Side-chain replacements in a nanobody against a DUF3630 protein

The starting design was a nanobody modelled against a DUF3630 domain-containing protein from Campylobacterota, with its CDR3 lying along a target strand and all three CDRs meeting an acidic helical stretch. Every structure and outcome here was computed, and none was measured in an assay.

Target sequence: MSLLIPVDSNRRHEALLTTLDATEYWAFIELNEGQIENCTFYKEKDDINAFIETLIVQNDQEYVWQFQQEDISVLVAPTQRSIDEIVEAFLFSELHELK

Starting nanobody: QVQLVETGGGLVQPGGSLRLSCTASGFTDPIKSERWVRQAPGKGLEWLSGIYVAGSRPTYADSVKGRFTISRDNAKNTLYLQMNSLQPDDTAVYFCAALTTRSGEDEDKLILNIYWGQGTQVTVSS

In silico complex, binder last:
Amino acid sequence: MSLLIPVDSNRRHEALLTTLDATEYWAFIELNEGQIENCTFYKEKDDINAFIETLIVQNDQEYVWQFQQEDISVLVAPTQRSIDEIVEAFLFSELHELK
Amino acid sequence: QVQLVETGGGLVQPGGSLRLSCTASGFTDPIKSERWVRQAPGKGLEWLSGIYVAGSRPTYADSVKGRFTISRDNAKNTLYLQMNSLQPDDTAVYFCAALTTRSGEDEDKLILNIYWGQGTQVTVSS
């Protein structure tokens, strides 16, 4: 299971969710049995040579058309900022689908 | 042996109030955060509210915001849900859940464990 998170840092413990247009790095999170198996940072989304299942965005106003064309599901994290908070909320289904 | 025990469920009339409690015991890793989740008859799980043990940062689903209040007594290791203005569609089994975390083999891995209580029934009916 994989999550893609636009963030402001390339360090897992410091990175905070940004809007898409403010992305400094793409955090690619691999989950296995409810655990963070791997966290990899990419400067460009196109450098990710792996299957992306879910994109996390900050709010309902994000423009996500290109991701939806790739069959990437989109979830909104309205209060969660850190990677760990987002993963925890994802596991409890606290995040909602983009409208 | 890890345990989460919910209490405080019961039958209440529409407009009434209940306070649920969830007491945690037997945890070897510290609890990072807790949630209230409910399951109405014939429906899936619905997340209601969450709180972090450190910082006491509560969150709520829109369906219960303003009516339900989550809180925690860290000394008693007990989670609460104050439920006001209850309506028939609040009828469900209410579960508490606790999340623990610890570092894995390196800093890129995080081990999460989720523990569930057995649930307490809340019925809102005339």

Residues were numbered sequentially along each chain, not by an antibody scheme. On the helical side, the binder's K32, R35 and R57 formed salt bridges with the target's E88, E94 and E85, respectively. Binder Y52 hydrogen-bonded to E88, and framework W47 rested on E94. The binder's R35, A97, L99, I114 and W116 gathered around target F92. Along the strand, binder residues 110 to 112 met target Q35 and I36. Each mutant was compared with its parent, the best design up to that point.

1. The replacement L110I, in CDR3, ranked far worse than the starting design. The leucine had lain against target I36 and D84 while its backbone hydrogen-bonded to that of I36. The mutant could not be placed reliably. Isoleucine branches closer to the backbone, so it may have fitted this spot poorly.

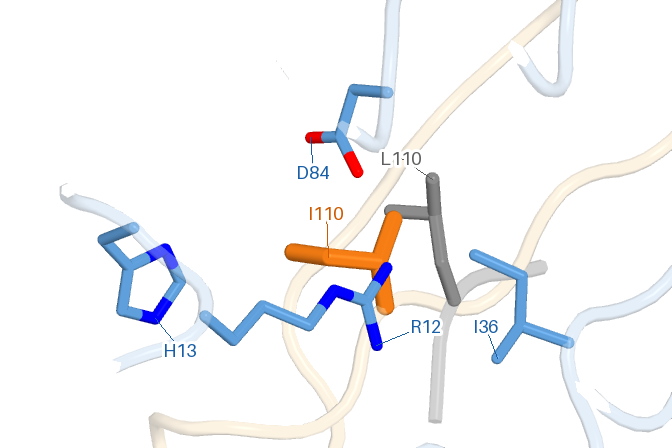
L110I beside target R12, H13, I36 and D84, with the old side chain gray, the new one orange and target residues blue. Each close-up shows one of several predicted models, with close polar atoms joined by dashes; the text goes by what most predictions agree on, which may be fewer bonds.

2. With R57K, in CDR2, predicted affinity was about unchanged, and the parent stayed. The arginine's salt bridge to target E85 disappeared, and lysine found no lasting partner, suggesting that this bridge contributed little.

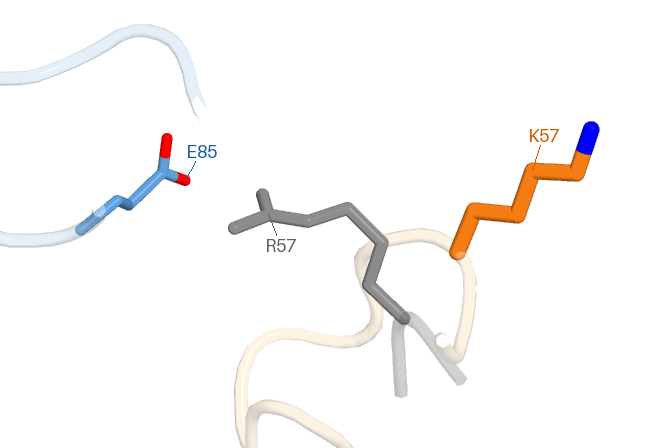
R57K beside target E85.

3. The next mutant combined R35L in CDR1, Y52K in CDR2 and K109R in CDR3, and was predicted to bind far worse. In the parent, R35 had engaged target F92 and E94, Y52 had bonded to E88, and K109 had only grazed R12, I36 and E37. No dependable complex emerged, and the loss could not be assigned to any one replacement.

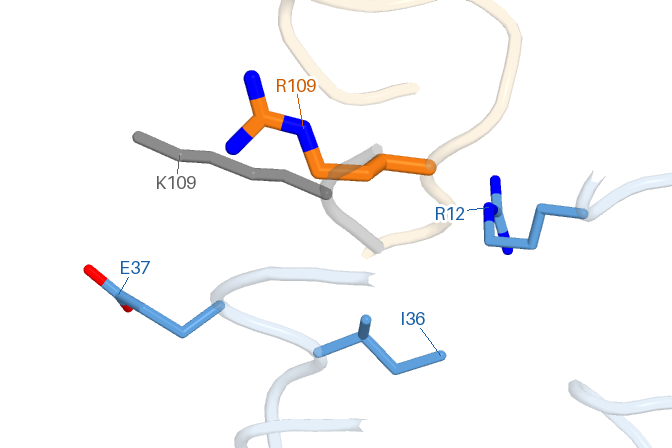
K109R, overlaid on the parent's pose, with target R12, I36 and E37.

4. Y52H alone was predicted to weaken binding greatly. The tyrosine had hydrogen-bonded to target E88, and the mutant's position on the target was uncertain. The shorter histidine perhaps could not reach the helix or cover it as well.

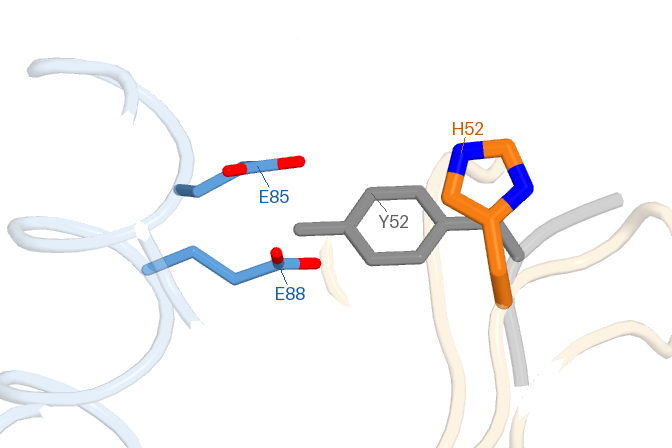
Y52H near target E85 and E88.

5. S103D, in CDR3, ranked better and was carried forward. Serine had made no consistent contact, whereas aspartate formed a salt bridge with target R12 and a hydrogen bond with H13. Binder L112 also gained a backbone hydrogen bond to target Q35. A negative charge plausibly suited the arginine-bearing loop of this otherwise largely acidic site.

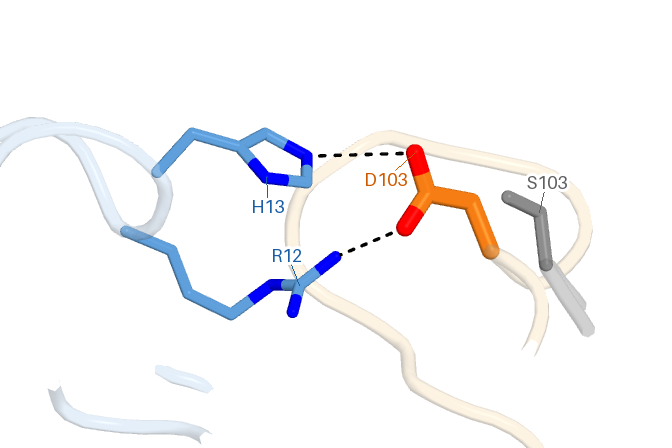
S103D with target R12 and H13.

6. Predicted affinity fell steeply with R35I. Arginine had done two jobs, lying against target F92 and pairing its charge with E94. Isoleucine offered hydrocarbon without the reach or the charge, which may explain why no convincing binding mode was found.

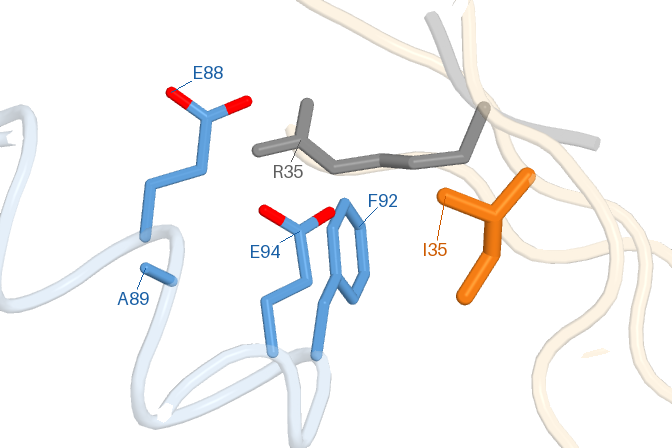
R35I among target E88, A89, F92 and E94.

7. I114P, in CDR3, was expected to hurt binding badly. The isoleucine had pressed against target F92, and the mutant lacked a trustworthy placement. Proline restricts the backbone and removes its amide hydrogen, so it may have distorted the loop as well as changing the packing.

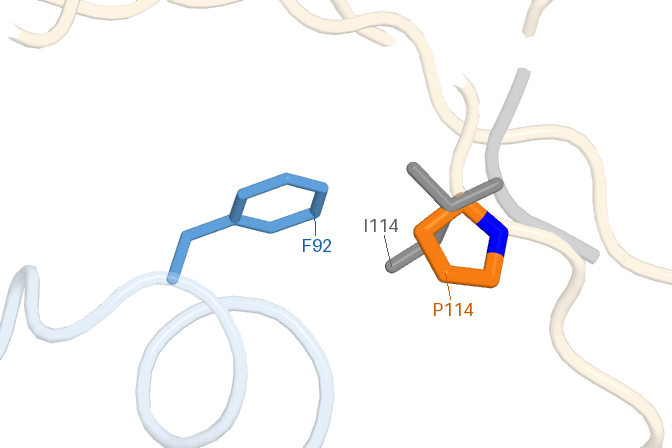
I114P beside target F92.

8. At the same position, I114M also ranked far worse. No reliable model showed what became of the contact with target F92. Methionine is hydrophobic and leaves the backbone free, so the two results together suggested a need for isoleucine's particular shape.

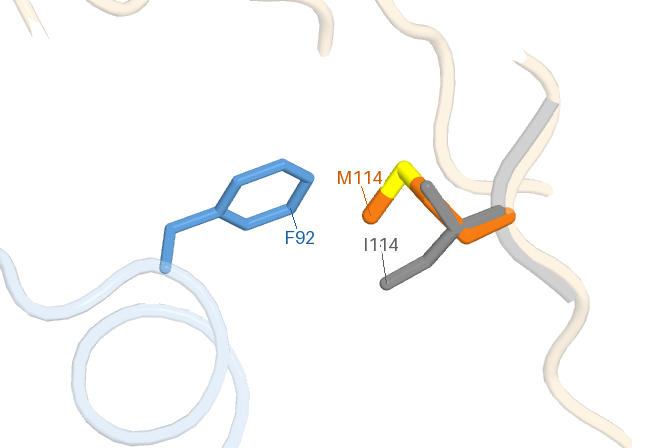
I114M, overlaid on the parent's pose, with target F92.

9. L110I came up again, now on the parent carrying D103, and was again predicted to bind far worse. The leucine had still contacted target I36 and D84, and the mutant again had no secure placement. The added contacts with the target's loop apparently could not compensate.

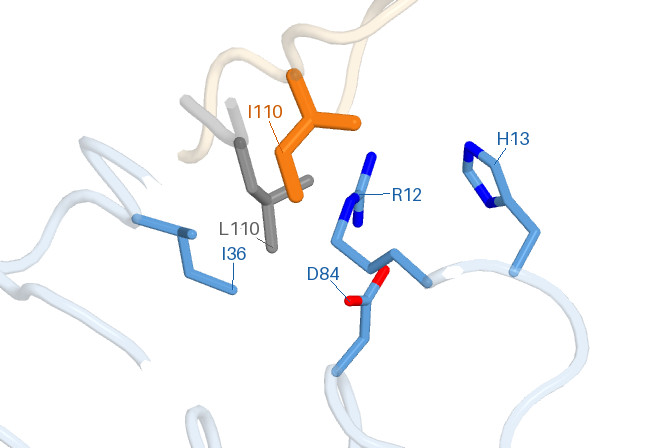
L110I, overlaid on the parent's pose, with target R12, H13, I36 and D84.

10. L99W, in CDR3, brought a large fall in predicted affinity. The parent's leucine sat against target E88, and the mutant gave no credible complex. Tryptophan's double ring was probably too bulky for the space beside the helix.

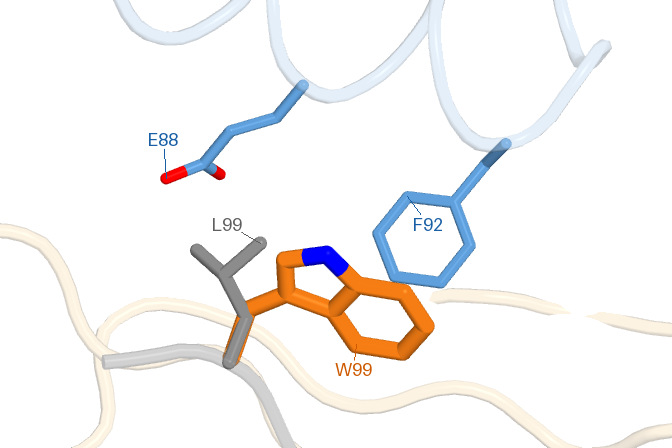
L99W near target E88 and F92.

11. L112I, also in CDR3, ranked far better, and this mutant became the parent. The backbone hydrogen bond to target Q35 remained, while the side chain shifted its packing from Q35 to L91. Isoleucine's branching seemed to direct it toward a more hydrophobic partner. The same exchange had thus given opposite results at positions 110 and 112.

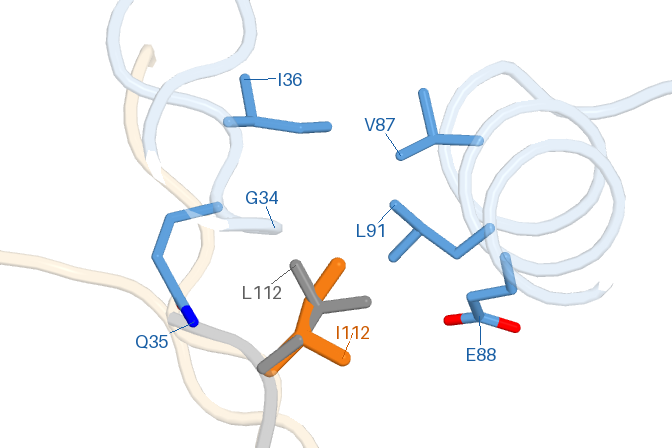
L112I with target G34, Q35, I36, V87, E88 and L91.

12. R35N was predicted to weaken binding severely. The arginine had contacted target F92 and E94, and the short, neutral asparagine left the complex poorly defined. As with isoleucine at this position, lost length and charge were the likely causes.

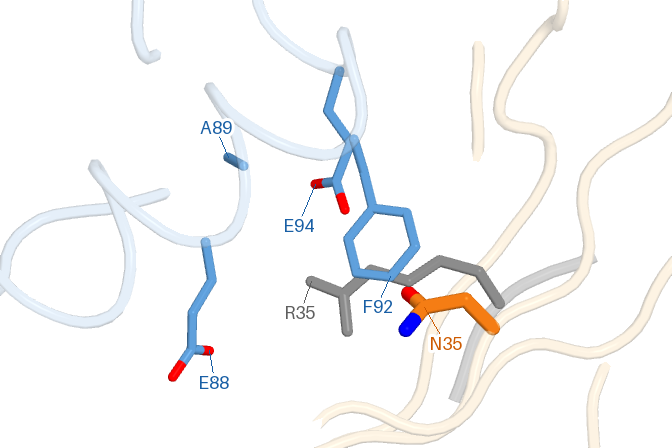
R35N among target E88, A89, F92 and E94.

13. Together, G55D in CDR2 and L99V and D108N in CDR3 were expected to help, and all three were kept. Position 55 had no stable target contact before or after. The smaller V99 touched target F92 as well as E88, and N108 preserved the aspartate's packing and backbone pairing with target C39. Nearby, target E88 gained a hydrogen bond from binder S33 and a salt bridge from R35, while losing K32's packing and Y52's hydrogen bond. Y52 now leaned on target E85, and binder K109 lost a backbone hydrogen bond to target R12. The rearrangement around E88 may have mattered, but no replacement was tested alone.

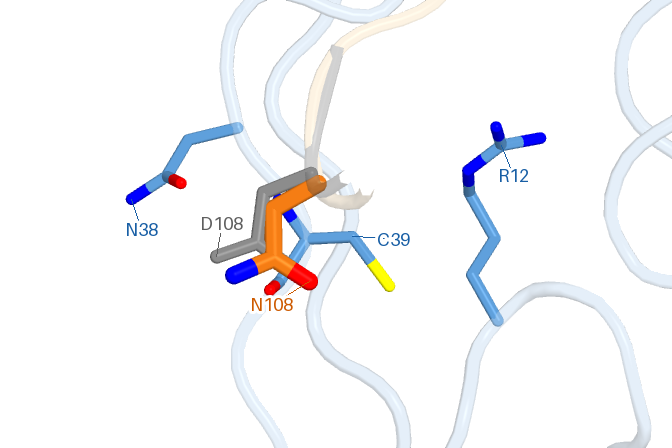
D108N with target R12, N38 and C39.

14. The combination of R35K, I112D and I114L ranked far worse. K35 kept the bridges to target E88 and E94, and both it and L114 still touched F92. D112, however, lost hold of target Q35 and L91. Binder A97 also left F92, and D103 let go of target R12 and H13, although binder N108 and E107 bonded to those two and Y52 reached target Q80. A charge in place of hydrophobic packing at 112 was a plausible cause, but it was not isolated.

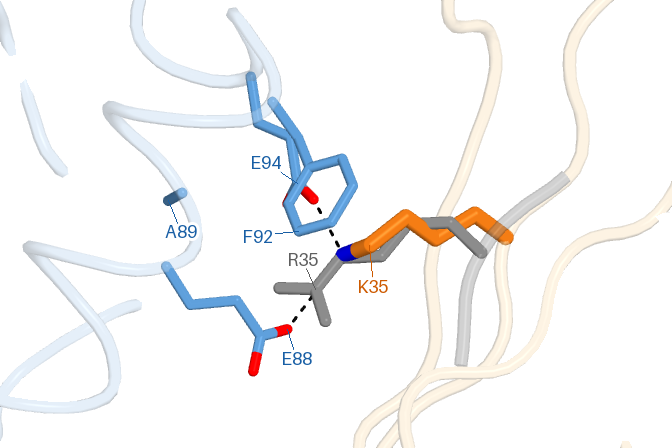
R35K among target E88, A89, F92 and E94.

15. A mutant carrying S33Q, R35K and Y52R, across CDR1 and CDR2, was predicted to bind far worse. Q33 retained the hydrogen bond to target E88, and R52 turned packing on E85 into a salt bridge. K35 held target F92 and E94 but lost E88. Elsewhere, binder V99 and T59 lost their packing on target E88 and T79, respectively, while V37 gained contact with F92. A looser fit around E88 may have outweighed the gains, though the replacements' separate effects were unknown.

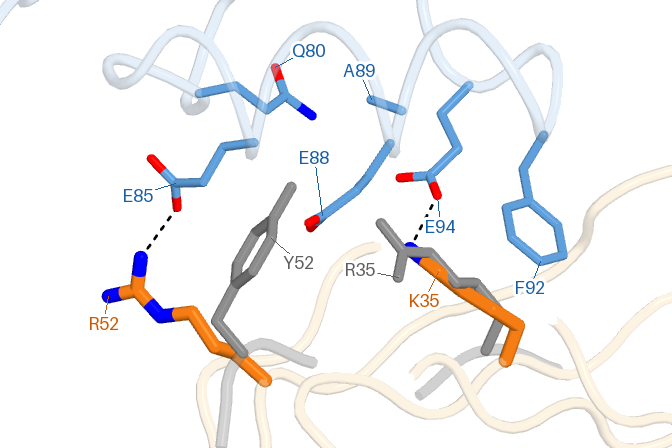
R35K and Y52R with target Q80, E85, E88, A89, F92 and E94.

16. On its own, R35K ranked about level with the parent and was not kept. Lysine maintained the bridges to target E88 and E94 and lay against both of them and F92, while binder Y52 gained packing and a hydrogen bond with target Q80. Either long, positive side chain seemed to serve, which pointed to the accompanying replacements, alone or in combination with it, in the previous two mutants.

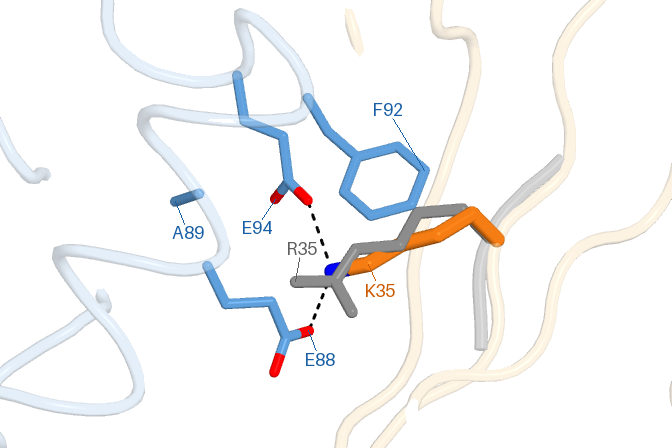
R35K beside target E88, A89, F92 and E94.

17. D103I left predicted affinity essentially where it was, and the parent stayed. Isoleucine gave up the salt bridge to target R12 and the hydrogen bond to H13, resting against H13 instead. Binder L110 also lost its packing on R12. Nonpolar contact may have substituted for the polar bonds, so the earlier gain at 103 need not have depended on charge.

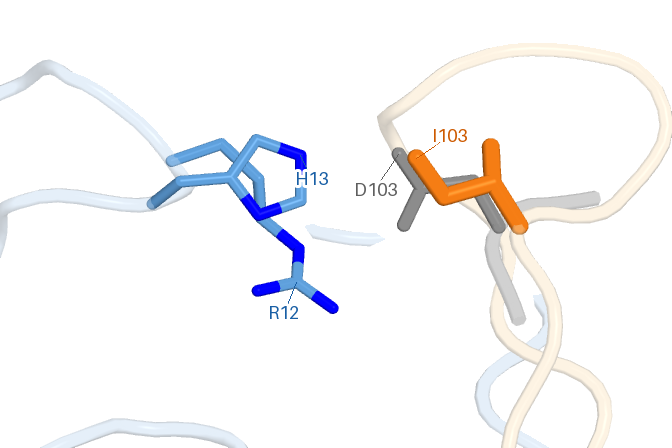
D103I with target R12 and H13.

The best design overall was mutant 13, which carried G55D, L99V, S103D, D108N and L112I. It ranked far better than the start, and its interface was modelled with confidence.

Final nanobody: QVQLVETGGGLVQPGGSLRLSCTASGFTDPIKSERWVRQAPGKGLEWLSGIYVADSRPTYADSVKGRFTISRDNAKNTLYLQMNSLQPDDTAVYFCAAVTTRDGEDENKLIINIYWGQGTQVTVSS

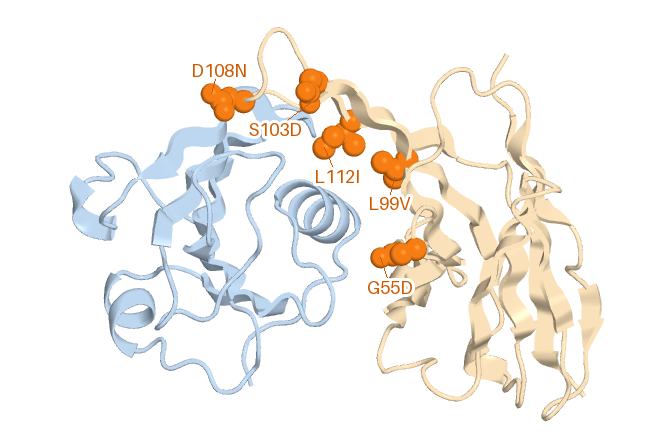
The whole final complex, with the target pale blue, the binder pale orange and side chains that differ from the start as orange spheres.

Taken together, the predictions favored a binder that fitted hydrophobic side chains closely around target L91 and F92: isoleucine at 112 and 114, and a modest residue such as valine at 99, alongside A97 and W116. They favored arginine or lysine at binder position 35, lying on target F92 and reaching E88 and E94, with tyrosine at 52. Along the target strand, they favored leucine at 110, with the backbones of binder 110 and 108 paired to I36 and C39. Position 103 accepted either aspartate or isoleucine against target H13, and the salt bridge from 57 appeared dispensable. The replacements to avoid were shorter, neutral residues at 35, histidine at 52, tryptophan at 99, isoleucine at 110, proline or methionine at 114 and, less certainly, aspartate at 112.